Designing a minibinder against YfaZ

The target is YfaZ from Ectothiorhodospiraceae, and the sequence shown may be just one domain of it. The binder has 65 residues and meets it with two helices.

Target sequence: MFKRVLVGGFLATVLMSPAGADTLDAYLSQESAQLTYLTDSSRIGLGGADLSFGFFFNDDSDMMLSTGLSVAGVPAGDQPLTFGLGGKAYLGLIDDPDDNFQSLALGGEVRYTIPSNTPMYIAAEGYYGPRVTTFSDARDLLDLAVRYEVEVTPGARGFIGYRHLEADMDKRRDYKMDDHVHFGVRFNF

Starting design: GKKFERFREFVSSLIRELFRAELRRLREAAGDGEEGAEQIESLERFLELFEEVTDFFQEARERRR

This is the structural model for those sequences.
Amino acid sequence: MFKRVLVGGFLATVLMSPAGADTLDAYLSQESAQLTYLTDSSRIGLGGADLSFGFFFNDDSDMMLSTGLSVAGVPAGDQPLTFGLGGKAYLGLIDDPDDNFQSLALGGEVRYTIPSNTPMYIAAEGYYGPRVTTFSDARDLLDLAVRYEVEVTPGARGFIGYRHLEADMDKRRDYKMDDHVHFGVRFNF
Amino acid sequence: GKKFERFREFVSSLIRELFRAELRRLREAAGDGEEGAEQIESLERFLELFEEVTDFFQEARERRR
Repeated sequence: MFKRVLVGGFLATVLMSPAGADTLDAYLSQESAQLTYLTDSSRIGLGGADLSFGFFFNDDSDMMLSTGLSVAGVPAGDQPLTFGLGGKAYLGLIDDPDDNFQSLALGGEVRYTIPSNTPMYIAAEGYYGPRVTTFSDARDLLDLAVRYEVEVTPGARGFIGYRHLEADMDKRRDYKMDDHVHFGVRFNF
Repeated sequence: GKKFERFREFVSSLIRELFRAELRRLREAAGDGEEGAEQIESLERFLELFEEVTDFFQEARERRR
């Protein structure tokens, strides 16, 4: 029931979203997948930051929910780089040995726009949840990713990437929830 | 396991529907215009690539078993 309600709610939100500022991000790998919904934080009364909601699931039946806020800026001058800084809150549900954790992480993103006729990008992001803000059955959390992205249309991007998603569990050190190459898409509405 | 395969299929199905929705938008905007044909072709080719990559991941996963 919880799984169906979350998935149904996520789909309904995407289908009912107004045009313009929202993004759906989805990736698949051999043993993992994630859906992420991104919107402007003005929807919750903040504004000026990107708000994200992620739902992760892997072949070991681990689940992870995440919500994040990030602010992007550009370097001074005419640079092809975009930097972002932000934070994420994670809720991890590990199936075996049936553990859970919560983590508050800080991190950022770097995006390089490749000069080409077709808009292409290399993006990297990383978030770290230290011991002092990681609770329950984990000690810290590391979430790193890199992607190569191609804009297929103004409303759709494709990407290939890699994610290293690791929790230092009390019962199992350096547990990798994702450590695979993935393929995915990003749709703007 | 089996739960993951269902989730993976759900995500794949969602991606296909979003591609089809984007394709419909481009066709409606183009009418019989020439400029929209290039974007439509690009999106059709990308959908083919998506299916090929999805098949590749499934095959690689089966080999590891």

The site is a largely hydrophobic face of β-strands, including target residues L24, L28, L35, V152, F183, V185 and F187, bordered by polar loop residues such as Q30, E31 and D59. Everything said here about structure and binding comes from computational prediction, not experiment. Each mutant is made from, and compared with, the best design so far, called the working design.

1. Q: Binder E22 hydrogen-bonds to target T153, and binder F46 lies against target V152, G158, F183 and V185. What do E22H and F46V do? A: They are predicted to diminish binding and are discarded. H22 keeps the hydrogen bond, but V46 reaches only V152. Valine may be too short for this hydrophobic spot.

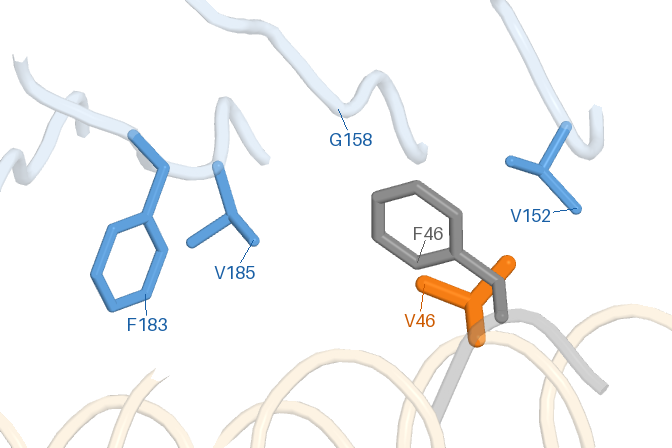
F46V near target V152, G158, F183 and V185, with the old side chain gray, the new one orange and target residues blue. Dashes in these pictures mark polar contacts in a single prediction; the text goes by what most predictions agree on, which may be fewer bonds.

2. Q: Binder R8 touches target L28 and hydrogen-bonds to the backbone of S29. What if R8S is paired with F46L, in the spot beside target V152 and F183? A: The mutant is more likely to bind, by the model, and becomes the working design. S8 only grazes L28, while L46 holds target V152 and G158. Both new residues touch less, and binder R61 loses its salt bridge to target D59, so the contacts do not readily explain the gain.

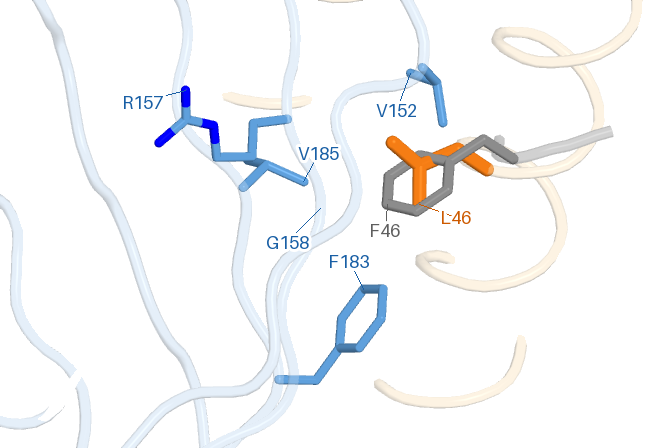
F46L with target V152, G158, F183 and V185.

3. Q: Binder Q39 skims target V152, T153 and P154, and binder F57 covers target L28, S29 and Q30. How do Q39V and F57M fare? A: Predicted binding diminishes, so neither is kept. V39 meets target T153, and M57 adds F183 to the old partners, but binder L46 loses target G158 and binder L49 loses F183. A flat ring may seat helix 2 better than flexible methionine.

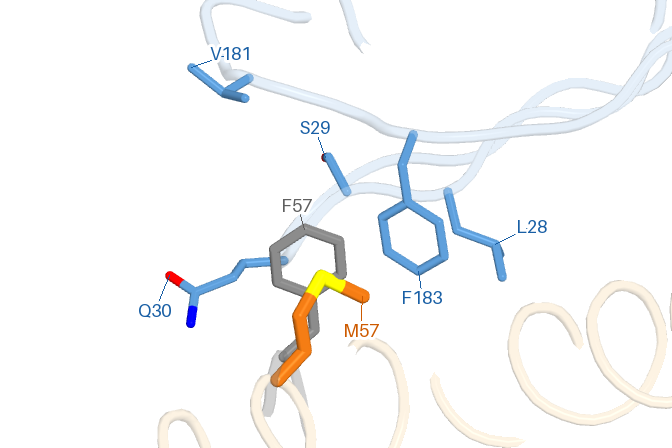
F57M with target L28, S29, Q30 and F183.

4. Q: Binder L18 nestles among target L24, F187 and F189, and binder L43 touches target T153. What follows from L18G and L43F? A: By the model, this mutant is less likely to bind, and it is dropped. F43 spreads over target V152, T153 and A156, but G18 hardly reaches F187. Glycine probably leaves a hydrophobic gap, and it also tends to weaken helices.

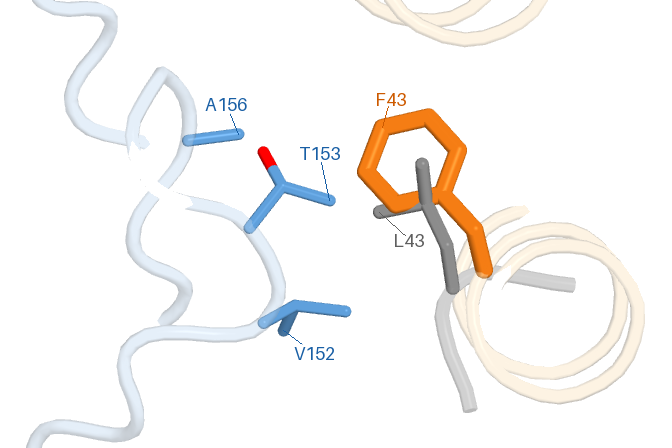
L43F with target V152, T153 and A156.

5. Q: Binder F4 sits among target E31, S32, A33, F57, N58 and D59, and binder L49 rests on target F183. What about F4K with L49D? A: The pair is predicted to diminish binding sharply and is rejected. K4 retains only D59, hydrogen-bonding to its backbone, and D49 has no stable partner. Binder G1 also loses its hydrogen bonds to D59. Removing the ring, or putting a charge beside F183, could each be costly.

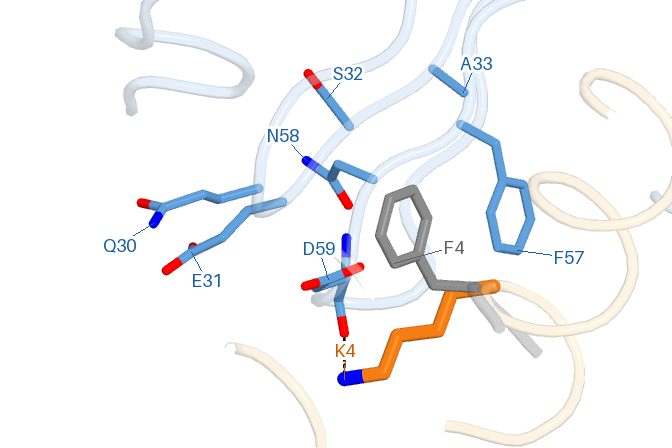
F4K with target E31, S32, F57, N58 and D59.

6. Q: Binder T54 only brushes target L28. What happens when T54I accompanies F4R, which replaces the ring beside target E31, F57 and D59? A: The mutant is far less likely to bind, by the model, and the working design stands. I54 settles against L28, but R4 finds no lasting contact despite the nearby acids. With the previous mutant, this suggests that the site prefers a ring to a positive charge.

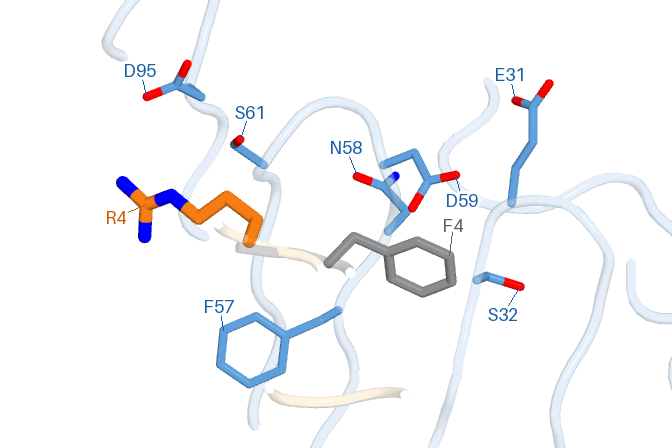
F4R with target E31, S32, F57, N58 and D59.

7. Q: Binder F19 contacts target V185 and F187, and binder L43 contacts target T153. What comes of F19W and L43M? A: Predicted binding is about the same, and the edits are not adopted. W19 trades F187 for target V152, A156 and R157 while keeping V185, and M43 shifts to V152. The exchanges may simply balance.

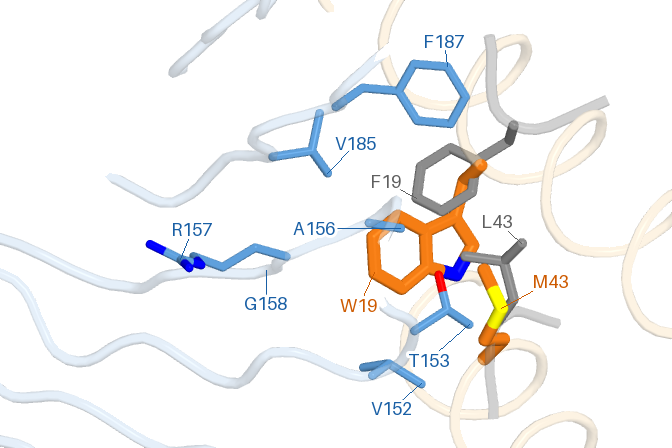
F19W and L43M with target V152, T153, A156, R157, V185 and F187.

8. Q: Binder I15 touches target A26 and V185, and binder L18 touches target L24, F187 and F189. How does the design respond to I15T and L18M? A: Together they are predicted to boost binding, and both join the working design. T15 now meets F187, while M18 keeps leucine's partners and adds target L11. Methionine's longer reach may fill this greasy region better, though the credit cannot be divided.

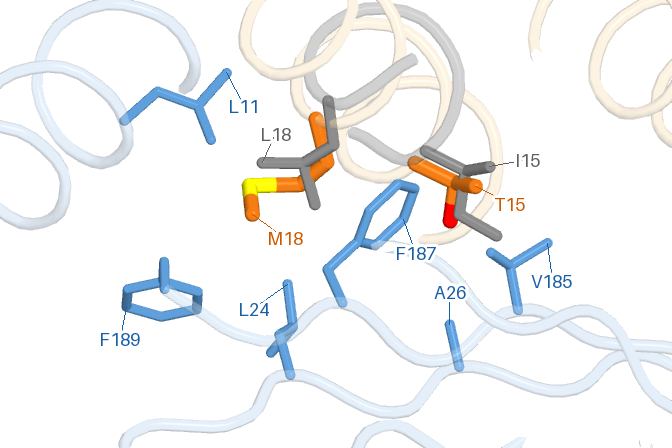
L18M and I15T with target L11, L24, A26, V185, F187 and F189.

9. Q: Binder L43 now lies just at the edge of target V152, T153 and A156, and binder V53 touches target F183. What do L43H and V53I bring? A: A large predicted drop in binding rules them out. H43 touches T153 and I53 stays on F183, but binder L49 loses F183 and binder F57 loses target L28. The bulkier isoleucine or the more polar histidine may displace helix 2.

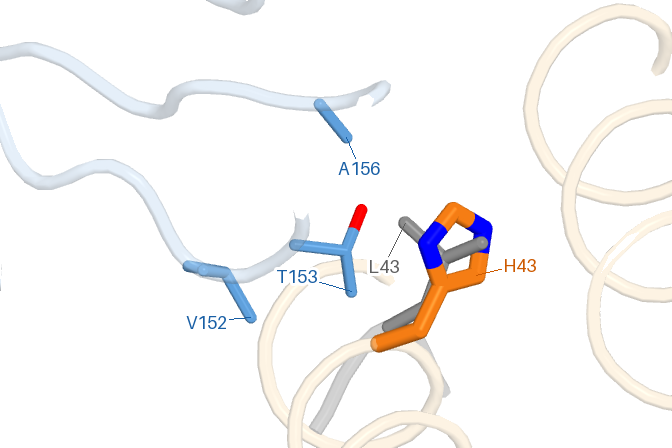
L43H with target V152, T153 and A156.

10. Q: Binder V11 rests on target L28, and binder L14 on target F10, L11, L24 and L35. What is the effect of V11Y and L14W? A: The model makes this mutant much less likely to bind, so it is set aside. Y11 keeps L28 and hydrogen-bonds to the backbone of target A26 and Y27, and W14 meets target L15, L24 and L35. Yet binder T15 loses target F187 and binder F50 loses L28, suggesting that the big rings crowd their neighbours away.

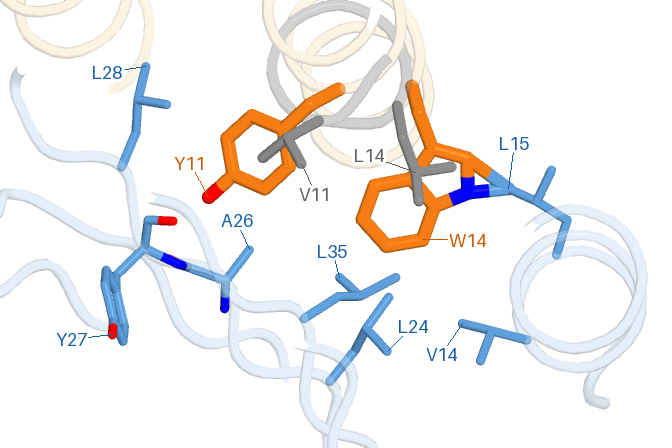
V11Y and L14W with target L15, L24, A26, Y27, L28 and L35.

11. Q: Binder T15 touches target F187, and binder L14 still lies by target F10, L11, L24 and L35. How do L14I and T15W turn out? A: They are predicted to diminish binding and are not retained. I14 makes only faint contact with L24 and L35. W15 stretches across target A26, L28, F183, G184 and V185, but binder L46 and L49 lose their contacts. Tryptophan may be taking room that helix 2 needs.

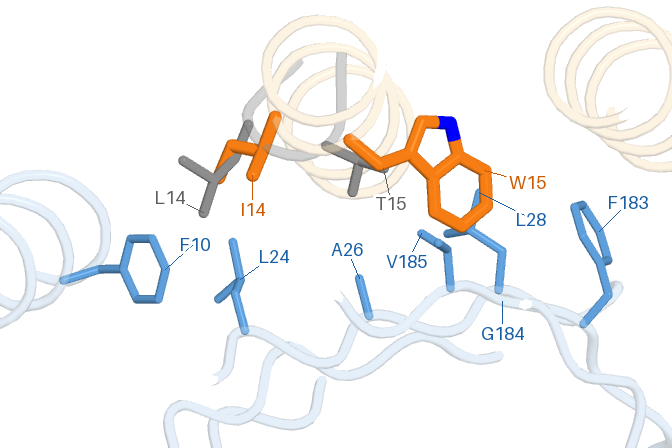
T15W and L14I with target L24, A26, L28, F183 and V185.

12. Q: Binder S42 grazes target V152, and binder F50 bridges target L28 and F183. What results from S42L and F50Y? A: The mutant is about as likely to bind, by the model, so the working design stays. L42 remains peripheral, and Y50 keeps F183 but not L28. Preserving the ring against F183 may be enough.

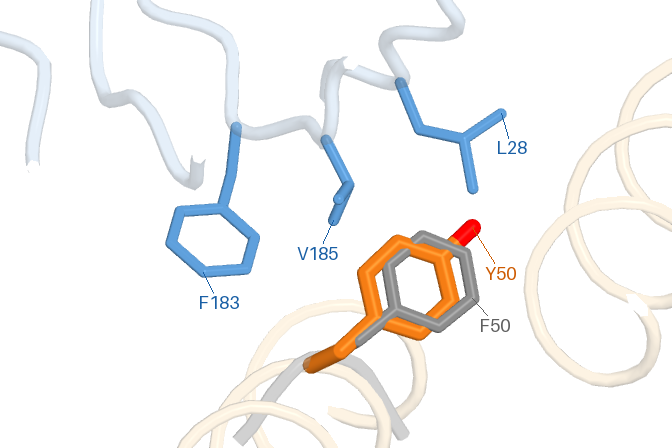
F50Y with target L28, F183 and V185.

13. Q: Binder L46 lies against target V152 and G158, and binder R64 forms a salt bridge with target E31. What do L46D and R64I do? A: Predicted binding falls steeply, and the edits are discarded. The model cannot place the binder with confidence, so new contacts cannot be read. A charge in a hydrophobic spot and a lost salt bridge are both plausible causes.

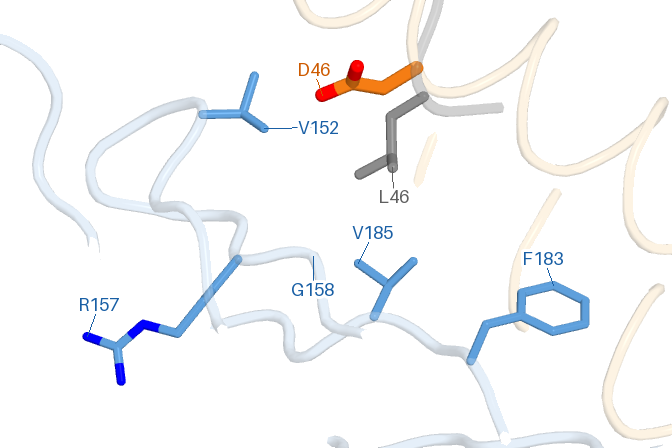
L46D with target V152, G158, F183 and V185.

14. Q: With binder L46 on target V152 and G158, and binder F57 on target L28, S29 and Q30, what follows from L46K and F57I? A: They are predicted to diminish binding greatly, and neither survives. K46 keeps only V152, while I57 touches S29 and target F183, giving up L28 and Q30. This fits a preference for an uncharged residue at binder position 46 and a ring at 57, though neither edit is tested alone.

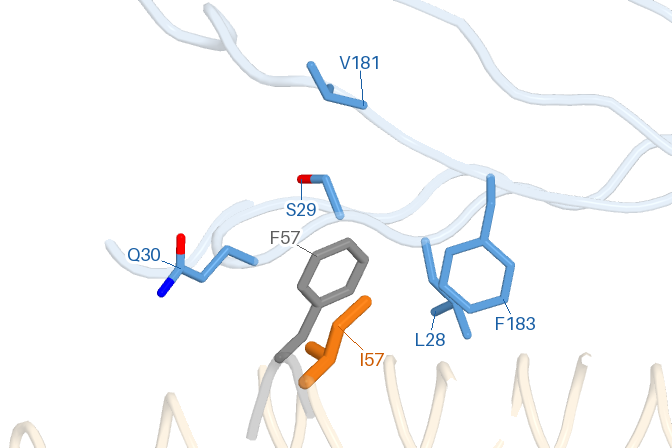
F57I with target L28, S29, Q30 and F183.

15. Q: Binder F7 meets target A33, F55 and F57, and binder F19 meets target V185 and F187. What about F7V and F19M? A: This mutant is more likely to bind, by the model, and takes over as the working design. V7 touches only target F57, and M19 keeps both partners. Smaller side chains might let helix 1 settle more comfortably, but the contacts alone do not account for the gain.

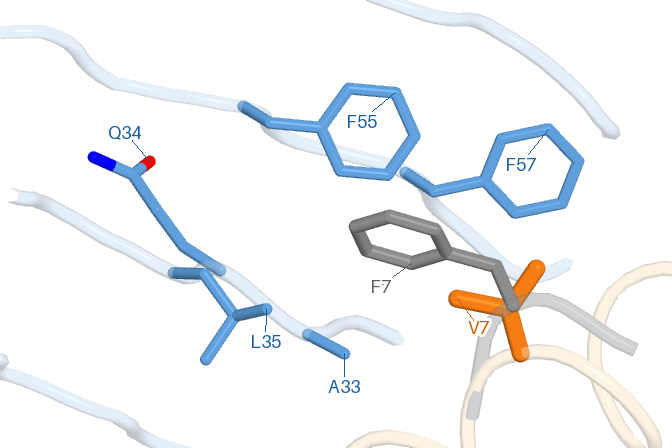
F7V with target A33, F55 and F57.

16. Q: Binder L49 touches target F183, and binder T54 is just within reach of target L28. What comes of L49T and T54D? A: Predicted binding is essentially unchanged, and the edits are left out. T49 still meets F183, and D54 stays at the margin, where its charge can probably face water.

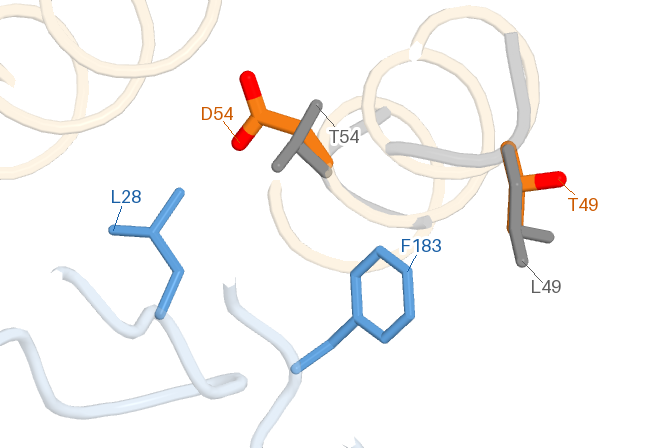
L49T and T54D with target L28 and F183.

The best design overall is mutant 15, which carries F7V, R8S, I15T, L18M, F19M and F46L. By the model, it is far more likely to bind than the starting design, and its interface is confidently predicted.

Final design: GKKFERVSEFVSSLTREMMRAELRRLREAAGDGEEGAEQIESLERLLELFEEVTDFFQEARERRR

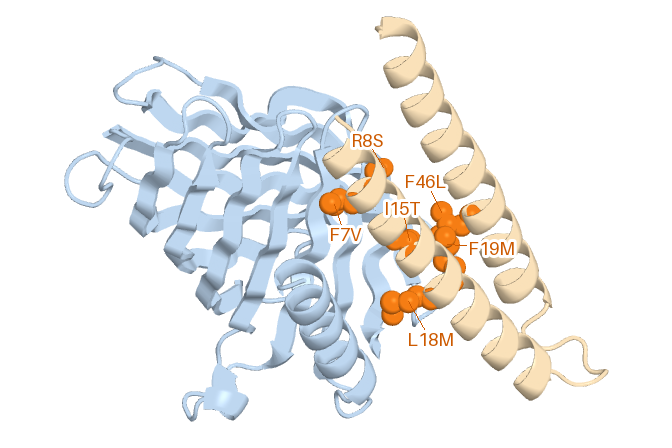
The whole final complex, with the target pale blue, the binder pale orange and side chains that differ from the start as orange spheres.

What does YfaZ want from a binder? Allowing for the edits always coming in pairs, the predictions favor a hydrophobic face of mostly moderate-sized side chains. On helix 1, that means binder V11 and L14 against target L28 and L35, a compact T15, and flexible M18 and M19 around target F187. On helix 2, it means binder L46 beside target V152 and G158, with leucine or threonine at 49, an aromatic at 50 and valine at 53 over target F183.

Toward the polar loops, the predictions favor keeping phenylalanine at binder positions 4 and 57, while 7 and 8 can be small. The final design also keeps polar links from binder G1 to target D59, E22 to T153, R61 to Q30 and R64 to E31. The changes to avoid, going by the model, are charges at binder positions 4, 46 and 49, glycine at 18, large rings at 11, 14 and 15, and the pairing of histidine at 43 with isoleucine at 53.